Biochemist: What surface does this antibody Fv cover on its target, human DNA-directed RNA polymerase III 39 kDa polypeptide F variant?

The target sequence is: GSSGSSGGQLDLLRSNTGLLYRIKDSQNAGKMKGSDNQEKLVYQIIEDAGNKGIWSRDVRYKSNLPLTEINKILKNLESKKLIKAVKSVSGPSSG

The starting design is: VH: QVQLQQSGAELVKPGASVKLSCTPSGFKDKYPWIQWVKQRPEQGLEWIGRINIKLDITKYDPKFQGKATITADTSSNTAYLQLSSLTSEDTAVYYCASNQVDVETLTMKSYWGQGTTVTVSS VL: DIEMTQSPSSLGVSVGEKVTMSCKSSQNLLESDDGKNYLAWYQQKPGQSPKLLIYWASTRASGVPDRFTGTGSGTDFTLTISSVKAEDLAVYYCQQTLSSVYTFGAGTKLELK

The predicted pose of the binder on its target:
């Protein structure tokens, strides 16, 4: 458990964090040709996170897009080899 | 400091159009969403719609489609609300606002402009 | 659209009194993916822009006094002021942000006797 309200919120967010994403290959501008603006937004959010990457939960919060659209966009970017998913099994406050 | 600077008050005639501006400054988030909210005198808040300035993605409450047009200019980092075919029902204060989530702390802050008063005089 | 119903529309209170006001949504605001209710409370004092008090139904925004408490889940939400101060004269709005079209309630006006 935790000793405060932030600990309870962290536990919930760790359970819903999802996968960590980062840019796979920075030479990719041509593969974004024809992408819609929502897809470009998600790509830019992941690119701005740099080599530390960004959790899919945080992509959702930063993009303010519906969850179903985020999942579709992340799958599409991954299929284009523009981003890479890396699983994480631990969090800082509940473990 | 994070601020949303809105354009000045407007006195306009029925049937005209008006374009209001909202310029964020000091935002750490590179892709802010800007919302527009209407408040008629002595009345509640009505959400009009929102725009992502960087990528020009918009969403409207259906009751404002045809009345309101939300646009952005990324080079000036400015969002706009255009109101067309003005009537006395459009006399209101118009706010822009942006909610920001800090993902490292999972906290939210809400920033509001000072409001722009539009008066439609007949 | 998700409808938001606030009650009462106005409320007269004395300084130091406990105040409770209600906000009900026409749809469940709990997002199962992150466990959060997408419900916010705003305070608007006369002549001012709205100020965020509570987000995700129960989390106080920075700088908001702890006399303000948000509770509830799903479709039924409550804002409580444990001991009203004179500066709490305002209209209080709830807002859902679950859907892509956000919706405010009509507001509860808090008046001091």
């Amino acid at each position: 458990g935790s000793s405060g309200s932030s600990g309870g919120q962290l536990d919930l967010l760790r359970s819903n964090t999802g996968l960590l994403y980062r840019i796979k290959d920075s030479q990719n501008a041509g593969k974004m040709k024809g992408s819609d603006n929502q897809e470009k937004l998600v790509y830019q959010i992941i690119e701005d996170a740099g080599n530390k990457g960004i959790w899919s939960r945080d992509v959702r919060y930063k993009s303010n897009l519906p969850l179903t659209e985020i999942n579709k966009i992340l799958k599409n970017l991954e299929s284009k080899k523009l981003i890479k998913a890396v699983k994480s099994v631990s969090g800082p406050s509940s473990g | 400091q994070v601020q949303l600077q809105q354009s000045g008050a407007e006195l306009v005639k029925p049937g005209a159009s008006v374009k209001l501006s909202c310029t964020p400054s000091g935002f750490k988030d590179k892709y802010p969403w800007i919302q527009w909210v209407k408040q008629r005198p002595e009345q509640g808040l009505e959400w009009i719609g929102r725009i992502n300035i960087k990528l020009d993605i918009t969403k409207y409450d259906p009751k404002f489609q045809g009345k309101a047009t939300i646009t952005a200019d990324t080079s000036s980092n400015t969002a706009y609300l255009q109101l067309s075919s003005l009537t006395s029902e459009d006399t209101a204060v118009y706010y822009c606002a942006s909610n920001q989530v800090d993902v490292e702390t999972l906290t939210m802050k809400s920033y509001w402009g000072q409001g722009t008063t539009v008066t439609v005089s007949s | 659209d998700i409808e938001m119903t606030q009650s009462p529309s106005s409320l007269g209170v004395s300084v130091g009194e406990k105040v409770t006001m209600s906000c009900k949504s026409s749809q469940n605001l709990l997002e199962s993916d992150d466990g959060k209710n997408y419900l916010a409370w705003y305070q608007q004092k006369p002549g001012q822009s709205p100020k965020l008090l509570i987000y995700w139904a129960s989390t106080r925004a920075s700088g908001v006094p702890d006399r303000f408490t948000g509770t509830g889940s799903g479709t039924d939400f409550t804002l409580t002021i444990s001991s009203v101060k004179a500066e709490d004269l305002a209209v209080y709005y709830c807002q859902q942000t679950l859907s892509s079209v956000y919706t405010f309630g009509a507001g509860t006006k808090l008046e001091l006797k």

Structural biologist: A mostly helical one. The heavy chain covers the helix running through N37 and D48, and both chains meet the region around R60, Y61 and the N64 loop. All structures and binding effects here are predictions, not experimental findings. I label antibody residues heavy or light, numbered sequentially along each chain; unlabelled residues are the target's.

Biochemist: Should I expect heavy L106G/light E31D to boost binding?

Structural biologist: No, expect a decline. Heavy L106 rests against Y61 and light E31 forms a salt bridge with R60, but the mutant cannot be placed reliably. Shorter side chains may fail to reach those partners. The starting design remains the template, the best so far, on which each step builds.

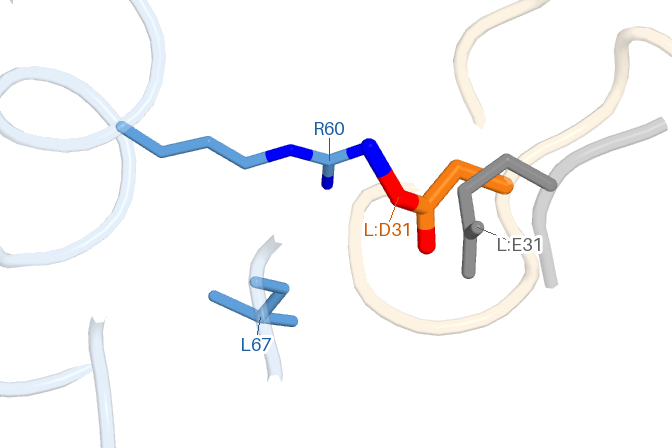
Light E31D is shown near target R60 and L67, with the old side chain gray, the new one orange and target residues blue. Throughout, dashed lines are the polar contacts of just the one model drawn; the text goes by what most predictions agree on, which may be fewer bonds.

Biochemist: What verdict would you give heavy K54L/light S99T?

Structural biologist: Favourable; predicted binding goes up. Heavy 54 trades a hydrogen bond to Q44 for a glancing contact with L41, and light T99 now brushes P66. Heavy K59 engages Q38 and E69, while heavy K30 loses its D48 salt bridge. The gain may lie in this rearrangement, and both mutations enter the template.

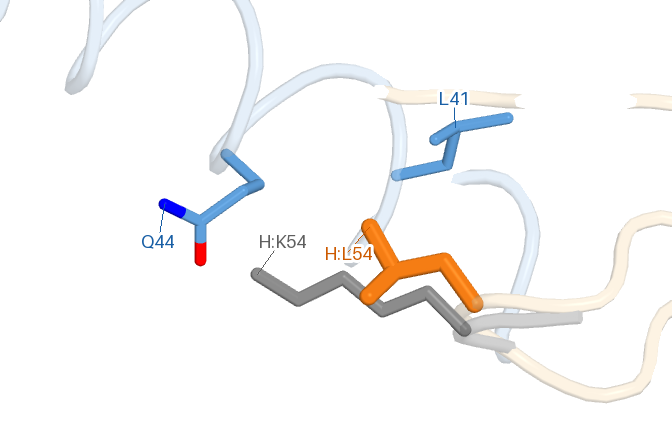
Heavy K54L is shown with target L41 and Q44.

Biochemist: In what direction, if any, would light Y38R/S100H move binding?

Structural biologist: Downward, in the prediction. Light Y38 grazes R60 and Y61, whereas arginine puts a positive charge beside R60, probably repelling it. Light 100 loses its packing with P66 and its hydrogen bond to E69. The antibody shifts, and heavy Y31 leaves L41, I45 and D48.

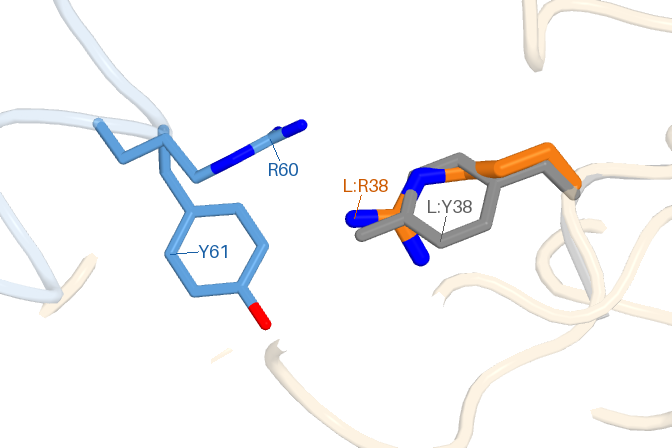
Light Y38R is shown with target R60 and Y61, the old binder overlaid on the new pose.

Biochemist: Should I expect heavy I57R to boost binding?

Structural biologist: No, expect it to fall. The isoleucine nestles against N37, Q38 and L41; arginine only skims Q38 and E69, and the pose moves. This lone mutation suggests that the site prefers a compact hydrophobic side chain to a long, charged one.

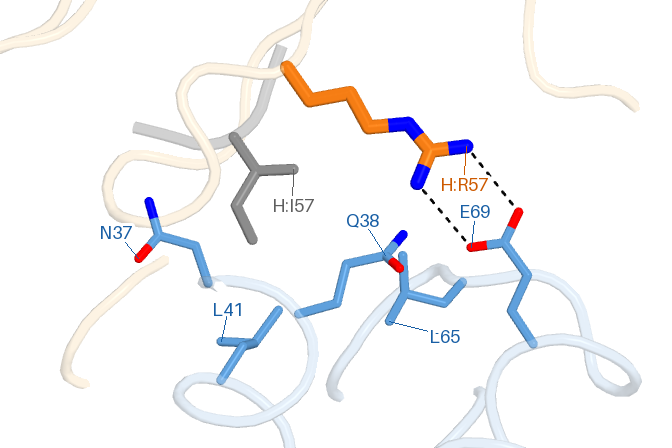
Heavy I57R appears among target N37, Q38, L41, L65 and E69.

Biochemist: What is your verdict on heavy N99G?

Structural biologist: Unfavourable; modelled binding goes down. A faint contact with N64 disappears, and farther away heavy K59 loses E69 and light E31 loses L67. Glycine may loosen the third heavy loop, since the direct contact seems too small to explain this.

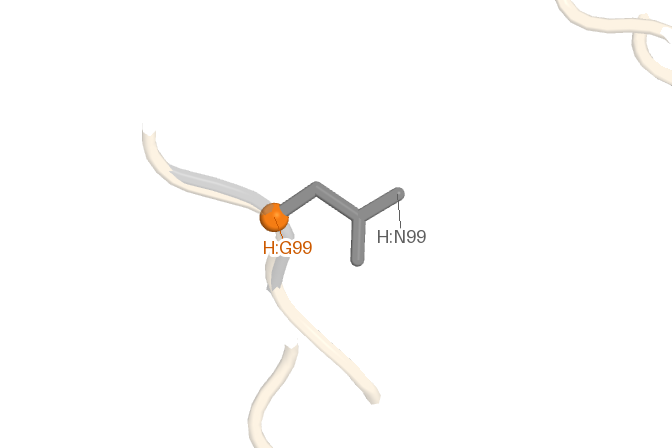
Heavy N99G is shown with the old binder overlaid on the new pose and no target residue close enough to draw.

Biochemist: Which way, if any, would heavy P32Y move binding?

Structural biologist: Upward, by prediction. Neither side chain steadily touches the target, but neighbouring heavy K30 regains its salt bridge to D48 and heavy Y31 packs against D48 again, although heavy K59 loses E69. Replacing the rigid proline may let the loop seat those neighbours better. The template now includes it.

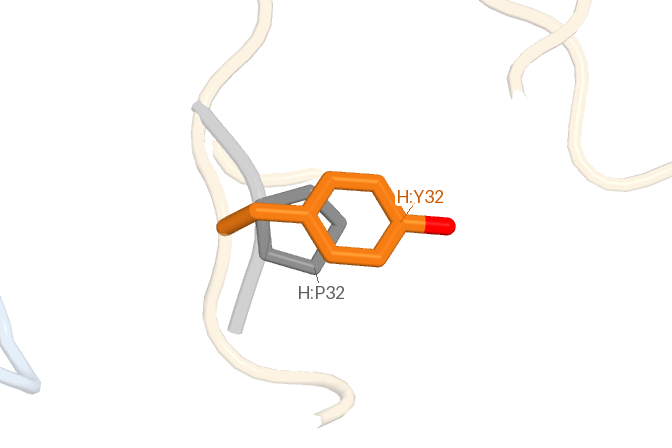
Heavy P32Y is shown with no target residue close enough to draw.

Biochemist: Should I expect a boost from heavy Y31H/light S100D?

Structural biologist: No, expect a steep decline. Heavy Y31 packs against L41, I45, D48 and K62 and hydrogen-bonds to D48. Histidine keeps that bond but trades the D48 and K62 packing for Q44, so its smaller ring may not span the site. Light D100 sits more firmly on P66, yet could share the blame.

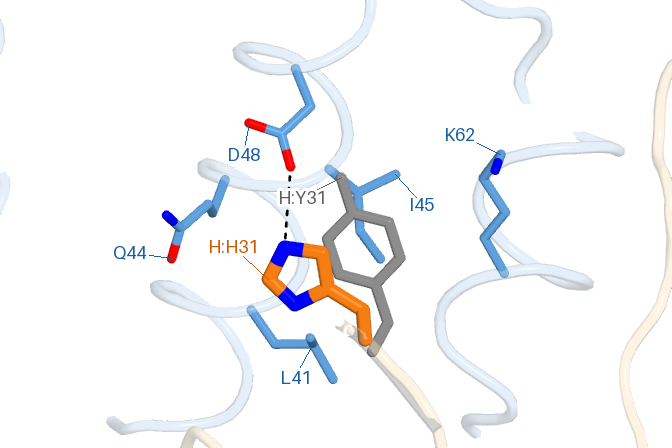
Heavy Y31H appears among target L41, Q44, I45, D48 and K62.

Biochemist: How would you judge heavy Y31Q/light Y102F?

Structural biologist: Very unfavourable; predicted binding drops sharply, and no dependable pose emerges. Glutamine removes the ring lying between L41 and K62, while phenylalanine lacks the hydroxyl that light Y102 can offer N64. Either loss could matter.

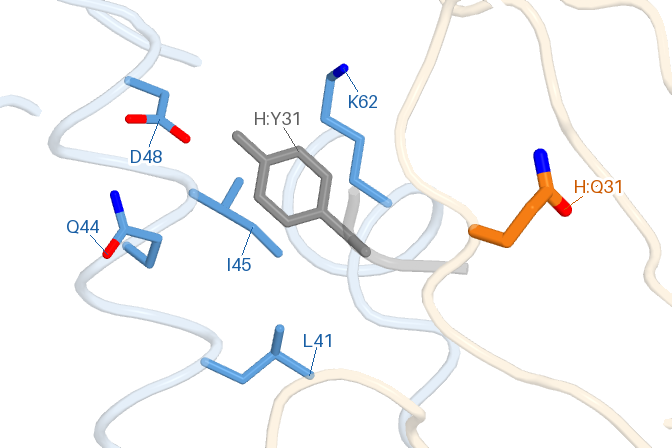
Heavy Y31Q is overlaid on the earlier pose beside target L41, Q44, I45, D48 and K62.

Biochemist: In what direction, if any, would heavy Y31R/L54P/L106V move binding?

Structural biologist: Far downward, as modelled. Heavy R31 forms a salt bridge with D48 but loses I45 and K62, and heavy K30 loses its own D48 bridge. Heavy 54 gives up faint contacts with L41 and Q44, and heavy 106 goes from packing against R57 and Y61 to grazing Y61. A new charge pair apparently cannot repay all that.

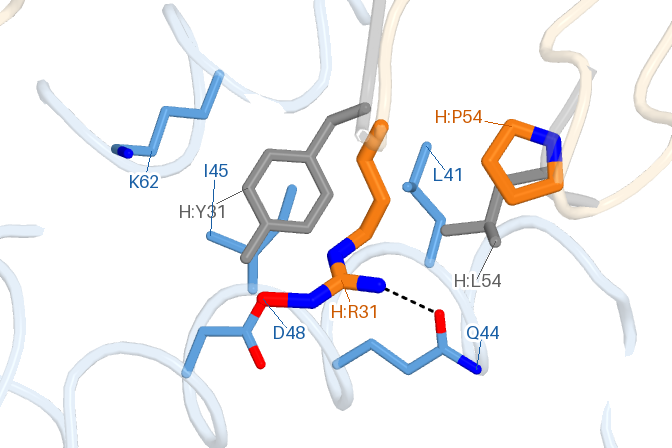
Heavy Y31R/L54P is shown with target L41, Q44, I45, D48 and K62.

Biochemist: Should I expect heavy Y31R/W33N/V103R to boost binding?

Structural biologist: No, expect a large decline. Besides the heavy Y31 ring, this step removes heavy W33, which hydrogen-bonds to the S63 backbone and lies against N64 and L65, and heavy V103, which meets D58, Y61 and K62. Polar replacements probably suit these packed sites poorly, but the mutant's placement is too uncertain to tell.

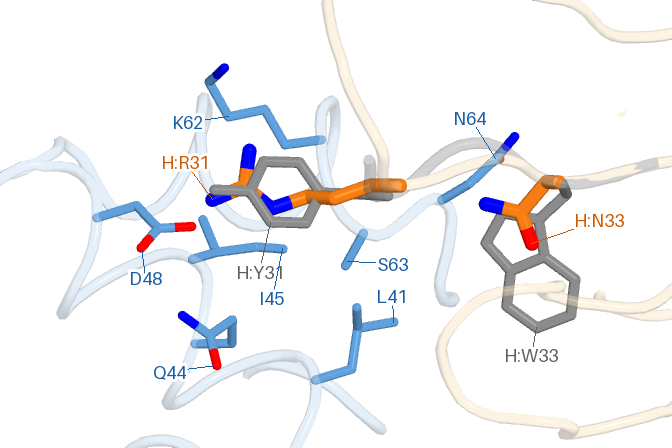
Heavy Y31R/W33N is overlaid on the earlier pose near target L41, D48, K62, S63 and N64.

Biochemist: What verdict would you give heavy I57Q/K59L?

Structural biologist: Unfavourable; computed binding falls a long way. Heavy Q57 keeps N37 and Q38 but loses L41, which heavy N52 also leaves. Heavy L59 cannot make the lysine's hydrogen bond to Q38. Uncovering the hydrophobic L41 plausibly contributes.

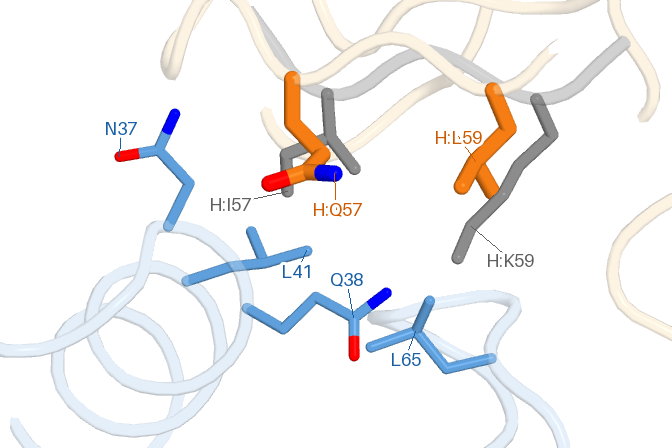
Heavy I57Q/K59L appears with target N37, Q38, L41 and L65.

Biochemist: Which way, if any, would light K36I/Y38N move binding?

Structural biologist: Neither; predicted binding stays about level. Light 36 goes from brushing Y61 to packing against Q9 and L13, and light N38 preserves the hydrogen bond to R60. Heavy V103 and heavy L106 lose their packing with Y61, so gains and losses may cancel. The template is unchanged.

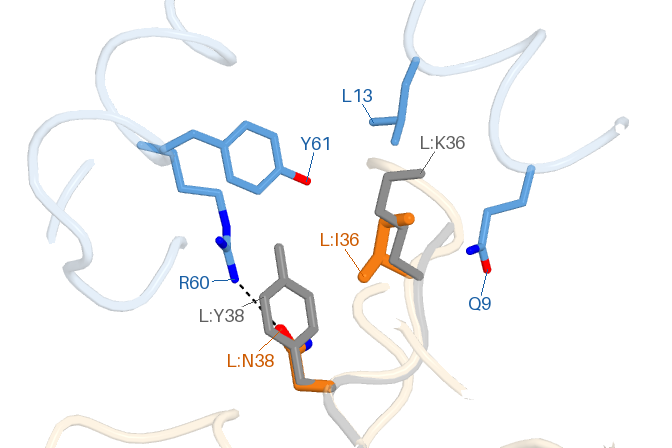
Light K36I/Y38N is shown with target Q9, L13, R60 and Y61, the old binder overlaid on the new pose.

Biochemist: Should I expect a boost from heavy D56Q/I57Y?

Structural biologist: No, expect a marked decline. Heavy 56 only skims N37 either way. Heavy Y57 retains N37 and Q38 but loses L41, while heavy N52 also loses L41 and heavy K59 loses its bond to Q38. A bulky ring seems a poor substitute for isoleucine's branched shape.

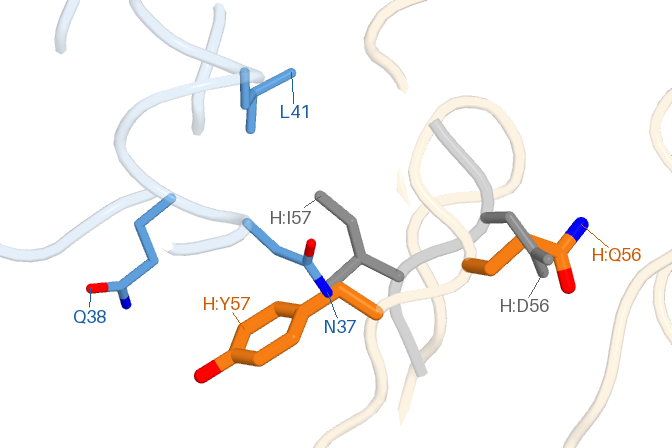
Heavy D56Q/I57Y is shown with target N37, Q38 and L41.

Biochemist: What is your verdict on heavy K59V/light E31K/light D33S?

Structural biologist: Strongly unfavourable; predicted binding plunges. In the template, heavy K59 hydrogen-bonds to Q38 and both light-chain acids lie against L67. The mutant has no trustworthy pose, but making that light loop more positive near R60 is a plausible liability.

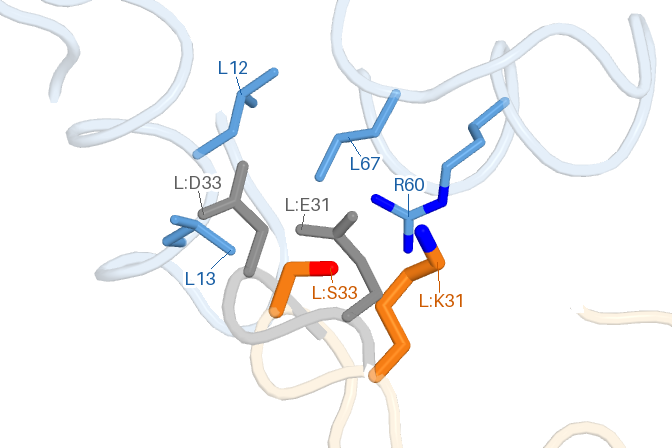
Light E31K/D33S appears with target L12, L13, R60 and L67.

Biochemist: In what direction, if any, would heavy D29S/N52Q/L55F move binding?

Structural biologist: Upward, the prediction says. Heavy F55 keeps the backbone hydrogen bond to N37 and the packing with K40 and L41, and extends to Q44. Heavy Q52 stays on L41, and heavy 29 loses a marginal touch on K62. Heavy K59 and light S100 regain E69, though light Y102 loses its bond to N64. Fuller coverage of the helix may help, but no mutation is isolated, and all three join the template.

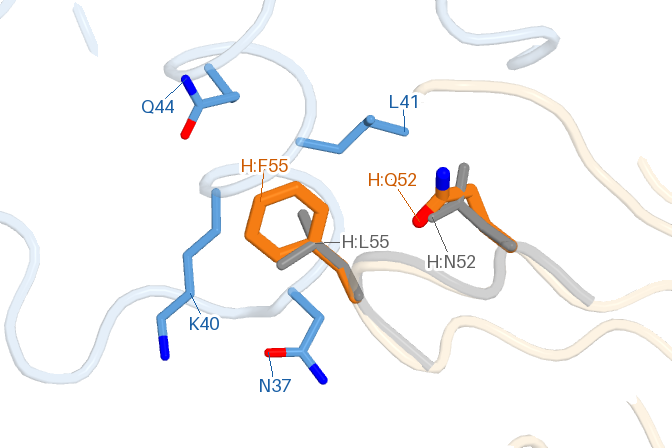
Heavy N52Q/L55F is shown with target N37, K40, L41 and Q44.

Biochemist: Should I expect heavy Y31T/heavy W33Y/light Y102W to boost binding?

Structural biologist: No, expect a severe decline. Heavy T31 packs along L41, Q44 and I45 but loses D48 and K62. Heavy Y33 keeps the S63 backbone bond but loses L65, while light W102 packs more closely against N64. The salt bridges from heavy K30 and heavy K59 also go, so the losses probably outweigh the added packing.

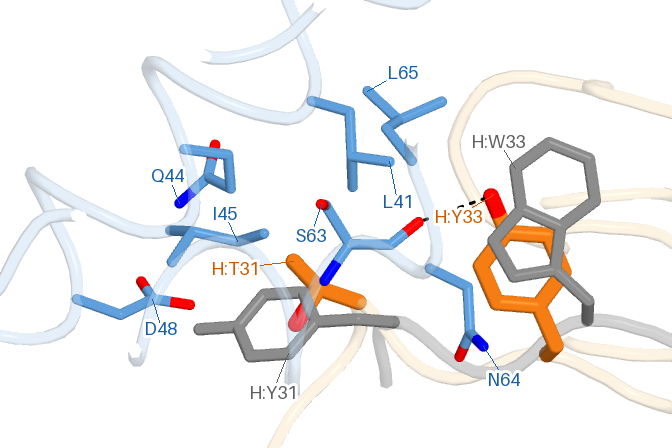
Heavy Y31T/W33Y appears near target L41, I45, D48, S63, N64 and L65.

Biochemist: Which design comes out best overall?

Structural biologist: The template carrying heavy D29S/P32Y/N52Q/K54L/L55F and light S99T. It is predicted to bind far better than the start, with a confidently modelled interface.

Its sequence is: VH: QVQLQQSGAELVKPGASVKLSCTPSGFKSKYYWIQWVKQRPEQGLEWIGRIQILFDITKYDPKFQGKATITADTSSNTAYLQLSSLTSEDTAVYYCASNQVDVETLTMKSYWGQGTTVTVSS VL: DIEMTQSPSSLGVSVGEKVTMSCKSSQNLLESDDGKNYLAWYQQKPGQSPKLLIYWASTRASGVPDRFTGTGSGTDFTLTISSVKAEDLAVYYCQQTLTSVYTFGAGTKLELK

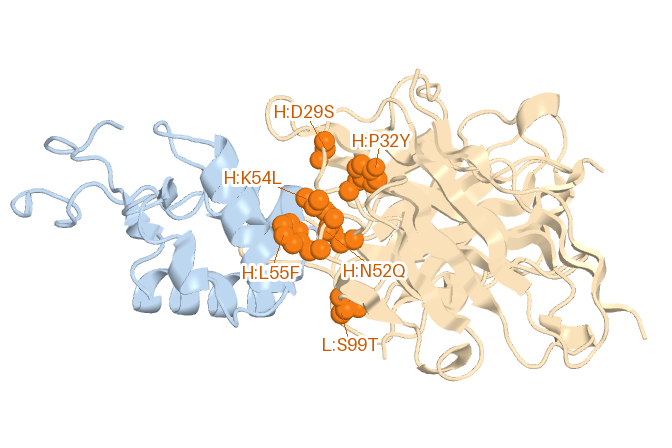
The whole final complex shows the target pale blue, the binder pale orange and side chains that differ from the start as orange spheres.

Biochemist: So what does this target want from a binder?

Structural biologist: The predictions favour close packing around L41, with isoleucine at heavy 57, phenylalanine at heavy 55 and glutamine at heavy 52. They favour tyrosine at heavy 31, bonding to D48 while reaching K62, and tryptophan at heavy 33 against the S63 to L65 stretch, although neither position is ever mutated alone. Heavy V101, V103 and L106 give Y61 hydrophobic partners.

Around that core, they favour complementary polar groups: heavy K30 for D48, heavy K59 and light S100 for E69, and light D33, D34 and a hydrogen-bonding light 38 for R60. Loop support seems to count too, since tyrosine at heavy 32 helps without steady contact and glycine at heavy 99 hurts. They argue against positive charge near R60, giving up the aromatic side chains at heavy 31 and 33, and polar or bulky replacements at heavy 57 that let go of L41.